Biochemist: The target is a gamma-glutamylcyclotransferase family protein from Desulfobulbus: MNQFLFVYGTLKQGFPNHSLMKGAYCIGAGHTARKFAMYKHVVPYVIKGQAVTHIHGEVYSIHPSMLETLDLFEGNPVWNCRELVDVVLDADASQVSAWMYFSDTAVGDLVESGVYTRD

The starting nanobody, numbered sequentially along its chain, is: QVQLVESGGGLVQPGGSLRLSCAASGIILSLYAVGWYRQAPGKQRELVARSISPDITRYADSVKGRFTISRDNDKSTVYLQMNSLKPEDTAVYYCNIIPISDDASGGEISWGQGTQVTVSS

Predicted starting complex, target first:
């Protein structure tokens, strides 16, 4: 049974690591229902404990077997940890429960928009 | 296609030290995060250490204070210094690298064969 993944960083379309999403189906753009804080130093770091803005990104339908690969890529639990969050799809405002990776540590500058962009 | 080549493993006694190397020839390492992973028999591969820069480096709790990841960008080489080794550190160790810059090639980088570390009395 497929699950959903919300990506907001280098896994997004047009970003360096998007090839890891091969075989997943993009549901569309969305944003987190709850507010978090995104920081950037080279890559994004999203922190649970600070409610600054909605985080924007893309939702994918993934086969559960992809979670092992994604955990290695994201460095779960050493670098990031994942939790299920509610994501609002931009196209129709429907909500899905999706996996999202979080950092314990803020690194770099606050991204007030909640949108990770290229340098 | 770029191949990663791990070396420096071996058999050591508890409390011993080893230094692992990972050759990433032809890679501009400054465009990547570098990492060491390990896989013990019957277990899943796990991240042991990852570094973007000396200031942005994280370790698994089980190795903090004993292991140090480093790199030499000019030699395209990643290192893992392992001190105070324990039997629980017995595993095959692998390096890997992850693009962190738009200038990094998105080309496929396959896991190497790894290097065996065995800590036994």
């Amino acid at each position: 049974m497929n699950q959903f993944l919300f990506v907001y960083g280098t896994l997004k379309q047009g970003f360096p690591n998007h090839s890891l999403m091969k075989g997943a189906y993009c549901i569309g753009a969305g944003h987190t229902a709850r507010k978090f804080a995104m920081y950037k130093h080279v890559v994004p770091y999203v922190i649970k404990g600070q409610a600054v803005t909605h985080i924007h990104g893309e939702v994918y339908s993934i086969h559960p077997s992809m979670l092992e690969t994604l955990d290695l890529f994201e460095g779960n639990p050493v670098w990031n940890c994942r939790e299920l969050v509610d994501v609002v799809l931009d196209a129709d405002a429907s909500q899905v429960s999706a996996w999202m990776y979080f950092s314990d540590t803020a690194v770099g500058d606050l991204v007030e928009s909640g949108v990770y962009t290229r340098d | 296609q770029v191949q990663l080549v791990e070396s420096g493993g071996g058999l050591v006694q508890p409390g011993g030290s080893l230094r692992l190397s990972c050759a990433a020839s032809g890679i501009i390492l400054s465009l990547y995060a570098v990492g060491w992973y390990r896989q013990a028999p019957g277990k899943q591969r796990e991240l042991v250490a990852r570094s973007i820069s000396p200031d942005i480096t994280r370790y698994a709790d089980s190795v903090k204070g004993r292991f140090t990841i480093s790199r030499d960008n000019d030699k395209s080489t990643v290192y893992l210094q392992m001190n105070s080794l324990k039997p629980e550190d017995t595993a095959v160790y692998y390096c890997n690298i992850i693009p962190i810059s738009d200038d990094a090639s998105g080309g496929e980088i396959s896991w190497g064969q790894g290097t065996q570390v065995t800590v036994s009395s």

Structural biologist: Every structure and outcome here is a computed prediction, with no binding measurements behind it.

Biochemist: What comes of p.Arg58Lys in the nanobody's CDR2 together with p.Ile100Tyr in CDR3?

Structural biologist: Predicted binding is improved, and this design becomes the parent. Lys58 keeps arginine's packing and backbone hydrogen bond with target Trp79, and trades a bond to Ser103 for one to Thr105 and a salt bridge with Asp104. Tyr100 retains isoleucine's contacts with target Val42 and Val43, while adding packing against His41 and hydrogen bonds to His41 and Tyr45. Both changes plausibly help, but their shares can't be separated.

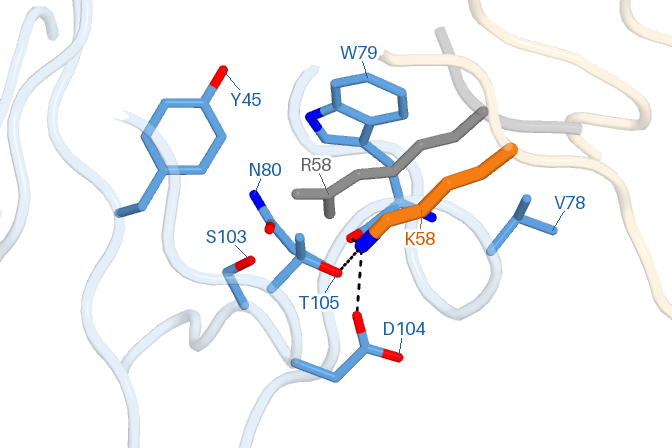
The p.Arg58Lys site near target Trp79, Asp104 and Thr105, with the old side chain gray, the new one orange and target residues blue. Each close-up shows one of several predicted models, with close polar atoms joined by dashes; the text counts only contacts that most of the models share.

Biochemist: How about p.Lys58Phe with p.Pro99Arg in CDR3?

Structural biologist: Predicted binding is greatly reduced, and no reliable pose emerges. Phenylalanine cannot form lysine's salt bridge with target Asp104. Pro99 only grazes target Asn17, but may help shape its own loop. Either loss could matter.

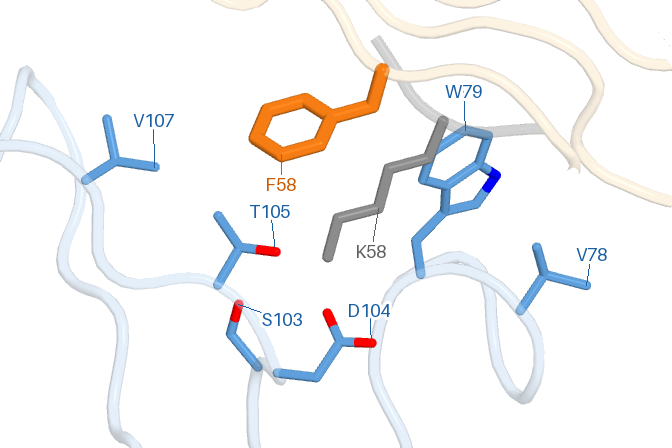
The p.Lys58Phe site with target Trp79, Asp104 and Thr105.

Biochemist: And p.Arg50Tyr alone, in CDR2?

Structural biologist: It is far inferior by the score, with no trustworthy placement on the target. Arg50 lies against target Trp79 and hydrogen-bonds to the backbone of Leu72 and Phe73 near a helix end. Arginine's several donors suit backbone carbonyls, and tyrosine's single hydroxyl is probably a poor substitute.

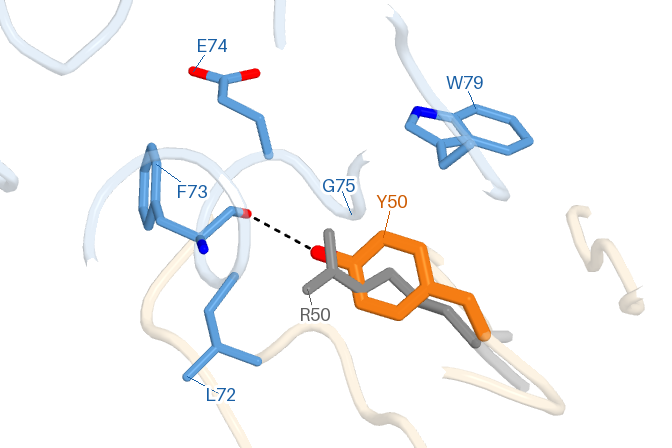
The p.Arg50Tyr site with target Leu72, Phe73 and Trp79.

Biochemist: The next step combines p.Arg50Gly with p.Tyr100Ile and p.Asp102Glu in CDR3.

Structural biologist: That is predicted to destabilize the complex severely. Gly50 loses the bonds to the target backbone and hardly reaches Trp79. Ile100 keeps target Val42 and Val43 but gives up His41 and Tyr45. Where Asp102 sits near the like charge of target Asp119, Glu102 bonds to that residue's backbone and packs against Arg118, apparently too little compensation.

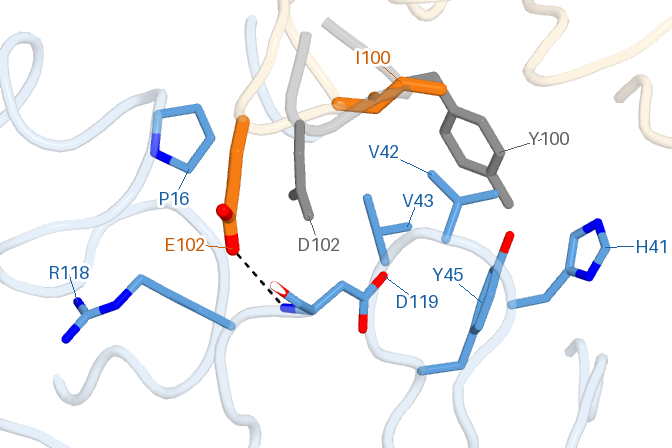
The p.Tyr100Ile and p.Asp102Glu sites with target His41, Val42, Tyr45, Arg118 and Asp119.

Biochemist: What does p.Ile109Met do, late in CDR3?

Structural biologist: It is superior by the score and joins the parent. Ile109 contacts target Leu20 and Phe73, whereas Met109 contacts Leu72 and Phe73. A flexible, unbranched side chain may fit this hydrophobic helical surface more comfortably.

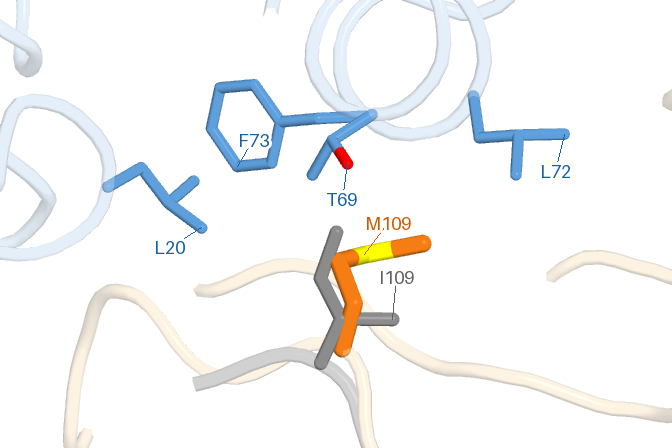
The p.Ile109Met site with target Leu20, Leu72 and Phe73.

Biochemist: What about p.Ser53Asp in CDR2?

Structural biologist: Predicted binding is sharply reduced. Neither residue makes a lasting target contact, yet the nanobody's Tyr100 loses its packing on target His41 and its bonds to the His41 and Tyr45 side chains. The effect seems indirect, perhaps because the new charge disturbs the binding loops.

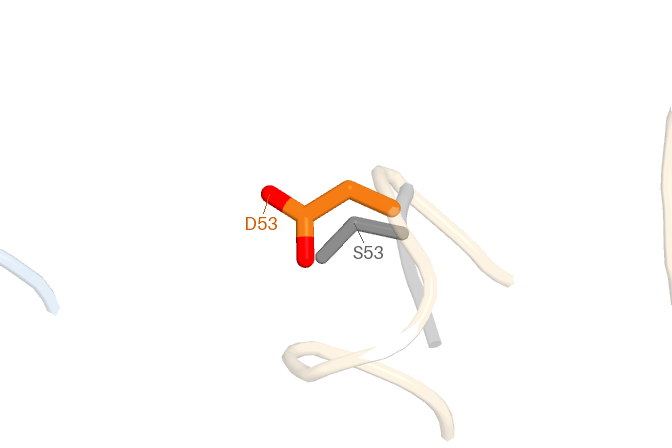
The p.Ser53Asp site, with no target residue near enough to draw.

Biochemist: And p.Ile56Leu, also in CDR2?

Structural biologist: This one is much inferior by the score, so the parent stands. Leu56 keeps isoleucine's contacts with target Trp79 and Val107 and adds Tyr45 and Thr105. Those contacts don't explain the drop.

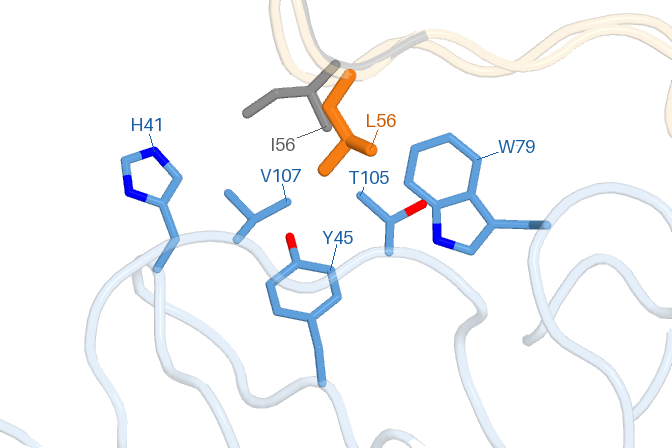
The p.Ile56Leu site with target Tyr45, Trp79, Thr105 and Val107.

Biochemist: What happens with p.Tyr100Val and p.Met109Ile?

Structural biologist: Predicted binding is reduced. Val100 still covers target Val42 and Val43, but has no hydroxyl to bond with His41 or Tyr45. Ile109 just brushes target Leu20 and Phe73, where methionine rests firmly against Leu72 and Phe73. Both sites plausibly contribute.

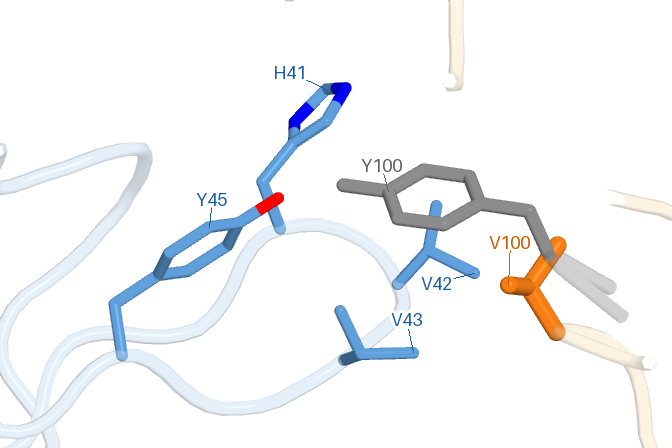
The p.Tyr100Val site with target His41, Val42, Val43 and Tyr45.

Biochemist: Now take p.Arg50Leu and p.Ile56Tyr, plus p.Gly107Ser in CDR3.

Structural biologist: The trio is predicted to destabilize the complex greatly, leaving its arrangement uncertain. Leucine cannot supply Arg50's hydrogen bonds, and tyrosine adds bulk beside target Trp79. Serine might disturb Gly107's backbone bonds to target Asn17 and Ser19. I suspect the arginine loss, but it isn't isolated here.

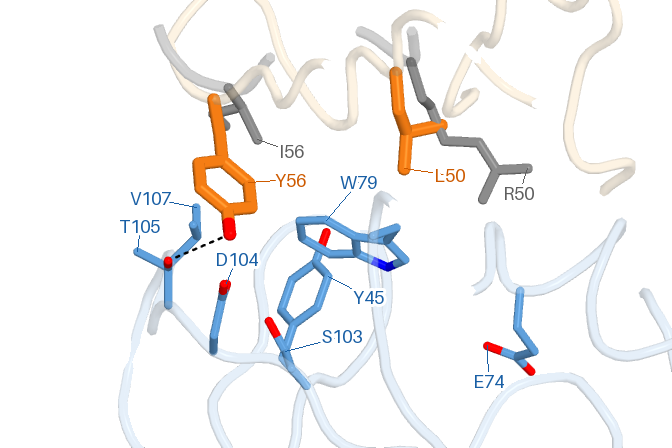
The p.Ile56Tyr and p.Arg50Leu sites with target Tyr45, Glu74, Trp79 and Val107.

Biochemist: And p.Ile56Leu combined with p.Gly106Pro and p.Gly107Ala in CDR3?

Structural biologist: Predicted binding is improved, and all three enter the parent. Pro106 settles against target Pro16, which glycine scarcely reaches. Ala107 keeps the backbone bond to target Asn17, loses the one to Ser19 and gains packing on Phe73. The nanobody's Met109 and Trp111 also pick up target Thr69 and Leu72, respectively.

Leu56 contacts target Trp79 and Val107 just as isoleucine does. Since it fares badly alone, the gain probably comes from replacing the glycines, which may stiffen the loop as well as add packing.

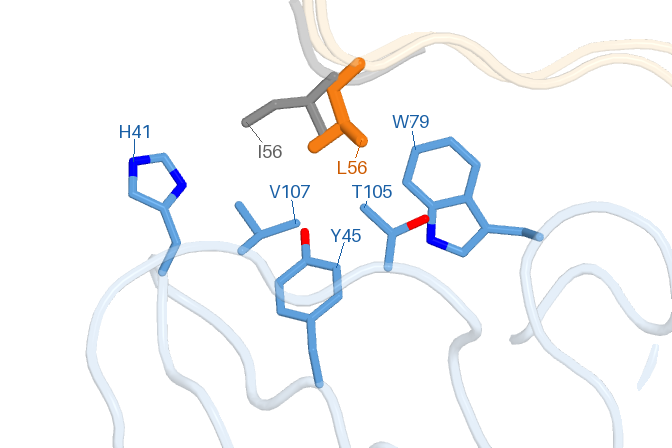
The p.Ile56Leu site with target Trp79 and Val107.

Biochemist: What about p.Ile98Arg, p.Asp102Phe and p.Met109Gly, all in CDR3?

Structural biologist: The design is far inferior by the score and has no dependable pose. Arginine puts a charge where Ile98 meets target Phe73, and glycine removes Met109's contacts with Leu20, Thr69, Leu72 and Phe73. Phenylalanine cannot keep the salt bridge Asp102 now makes with target Arg118. Stripping the hydrophobic patch is a likely cause, though the changes are confounded.

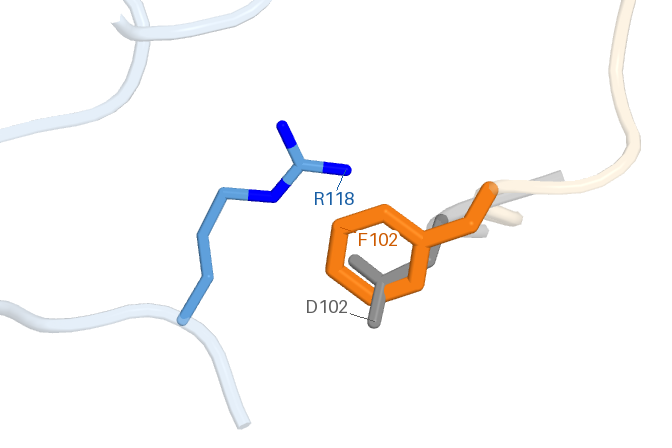
The p.Asp102Phe site with target Arg118, the variant overlaid on the parent's pose.

Biochemist: How does p.Asp102Tyr fare by itself?

Structural biologist: Predicted binding is essentially unchanged, and the parent keeps Asp102. In place of the salt bridge, Tyr102 packs against target Val42, Arg118 and Asp119 and hydrogen-bonds to the latter two. It looks like an even trade, so a negative charge seems optional here.

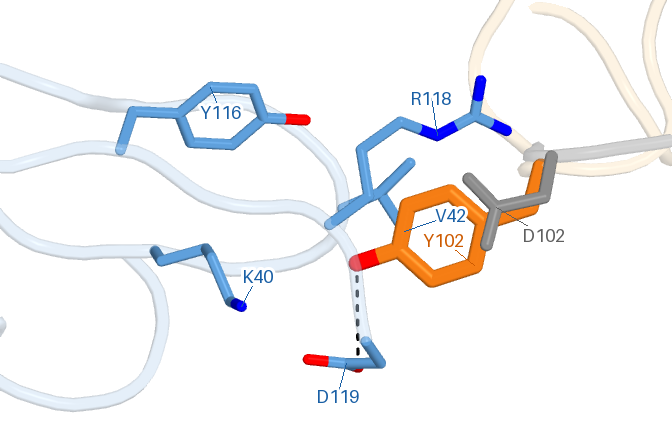
The p.Asp102Tyr site with target Val42, Arg118 and Asp119.

Biochemist: And p.Tyr100Leu alone?

Structural biologist: It is predicted to destabilize the complex. Leu100 retains only target Val42, losing His41, Val43 and Tyr45. Nearby, the nanobody's Pro106 leaves target Pro16 and Ala107 loses its bond to Asn17. This isolates position 100 and suggests that tyrosine's ring and hydroxyl anchor the loop better than hydrophobic bulk alone.

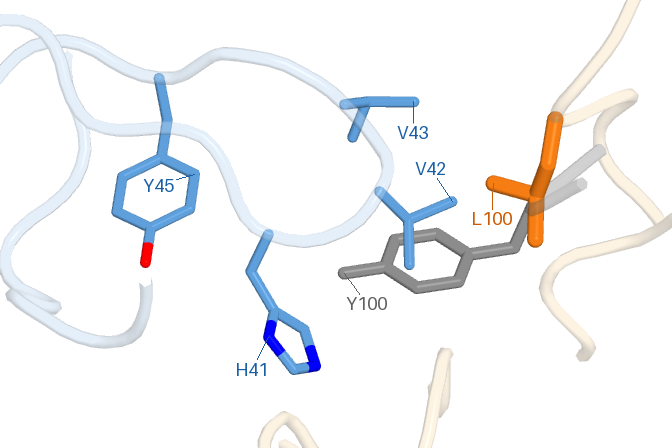
The p.Tyr100Leu site with target His41, Val42, Val43 and Tyr45.

Biochemist: What follows from p.Ile52Tyr in CDR2 with p.Pro99Lys and p.Tyr100Arg?

Structural biologist: Predicted binding is markedly reduced. Tyr52 keeps target Trp79 and adds Val43, and Lys99 reaches target Pro16. But Arg100 holds only Val42, without tyrosine's hydrogen bonds, and the nanobody's Pro106 and Ala107 lose their hold on the target. A displaced CDR3 may outweigh the new contacts.

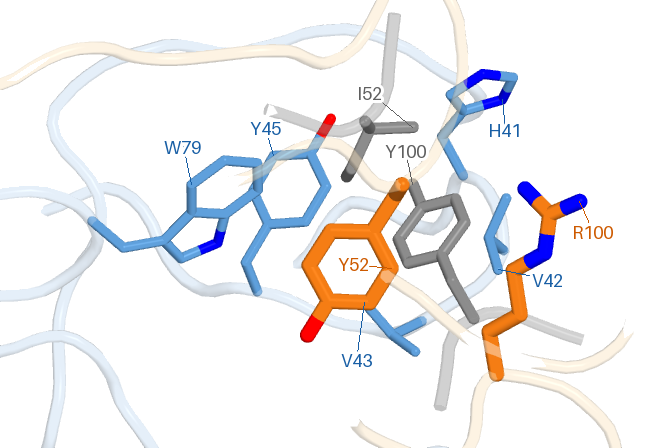
The p.Tyr100Arg and p.Ile52Tyr sites with target His41, Val42, Val43 and Trp79.

Biochemist: How about p.Tyr59Leu in CDR2?

Structural biologist: It is about level by the score and isn't carried forward. Either side chain merely skims target Val78, which fits a peripheral position.

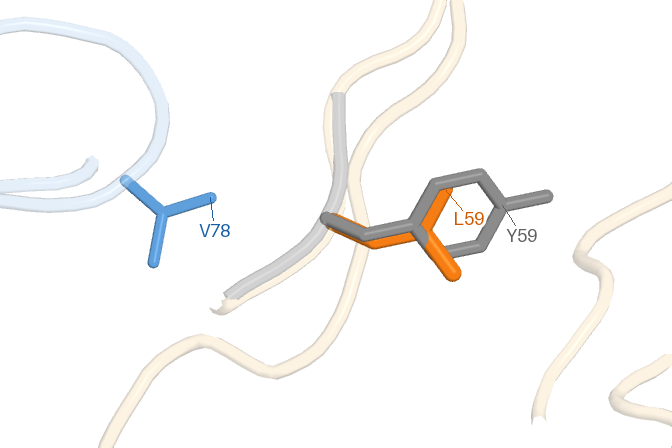
The p.Tyr59Leu site with target Val78.

Biochemist: What of p.Arg50Tyr, p.Lys58Arg and p.Ala107Arg together?

Structural biologist: They are predicted to destabilize the complex substantially. Tyr50 keeps target Trp79 and the backbone bond to Phe73, but loses the bond to Leu72. Arg107 gives up target Asn17 and Phe73 and only grazes Ser19, perhaps being too large for alanine's place. Arg58 reproduces lysine's contacts, making it the least likely cause.

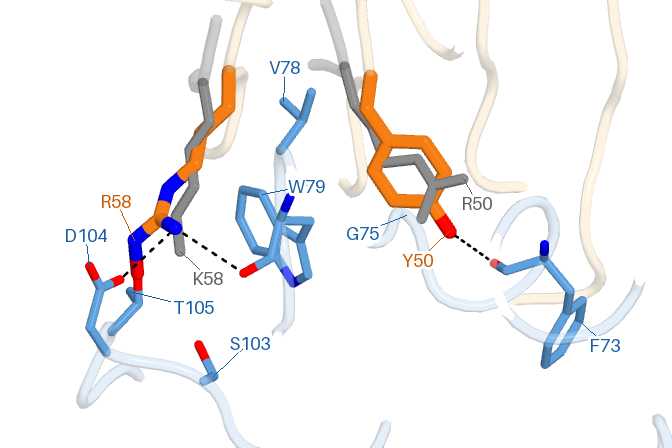
The p.Lys58Arg and p.Arg50Tyr sites with target Phe73, Trp79, Asp104 and Thr105.

Biochemist: And p.Lys58Arg paired with p.Tyr100Leu?

Structural biologist: The pair is inferior by the score. Arg58 keeps its packing on target Trp79 and the bond to Thr105, but loses the Trp79 backbone bond and the Asp104 salt bridge. Leu100 has only faint contact with target Val42 and Val43. That leucine is unfavorable alone, so arginine's share is unclear.

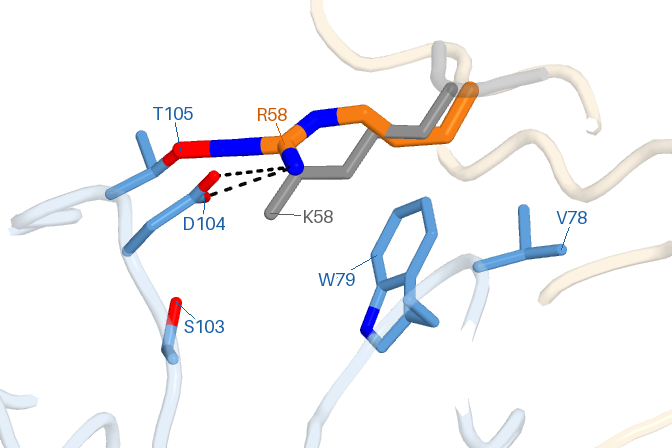
The p.Lys58Arg site with target Trp79, Asp104 and Thr105.

Biochemist: Which design comes out best overall?

Structural biologist: The standing parent, carrying p.Ile56Leu, p.Arg58Lys, p.Ile100Tyr, p.Gly106Pro, p.Gly107Ala and p.Ile109Met. Its predicted binding is greatly improved over the start, and its interface is modelled with confidence.

Its sequence is: QVQLVESGGGLVQPGGSLRLSCAASGIILSLYAVGWYRQAPGKQRELVARSISPDLTKYADSVKGRFTISRDNDKSTVYLQMNSLKPEDTAVYYCNIIPYSDDASPAEMSWGQGTQVTVSS

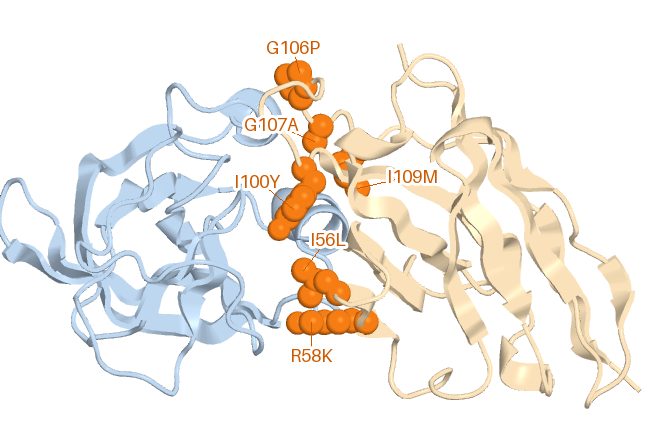
The whole final complex, with the target pale blue, the nanobody pale orange and side chains that differ from the start as orange spheres.

Biochemist: So what does this target want from a binder?

Structural biologist: The predictions favor hydrophobic cover for target Leu72 and Phe73, supplied by the nanobody's Ile98, Ala107 and Met109 with framework Tyr37, Arg45 and Trp111. They favor arginine at binder position 50 to bond with that helix's backbone. Around target Trp79, the best design places aliphatic side chains at 52 and 56, and at 58 a long, positive one that also reaches target Asp104.

In CDR3, they favor tyrosine at 100, combining packing with hydrogen bonds to target His41 and Tyr45, and proline and alanine at 106 and 107 beside target Pro16 and Asn17. Binder positions 59 and 102 allow some latitude.

They disfavor replacing the nanobody's Arg50 or Tyr100, putting aspartate at 53, and introducing Leu56 without the accompanying CDR3 changes. Combinations that strip or add charge to the binder's cover over target Phe73 also fare poorly, though those effects are never isolated.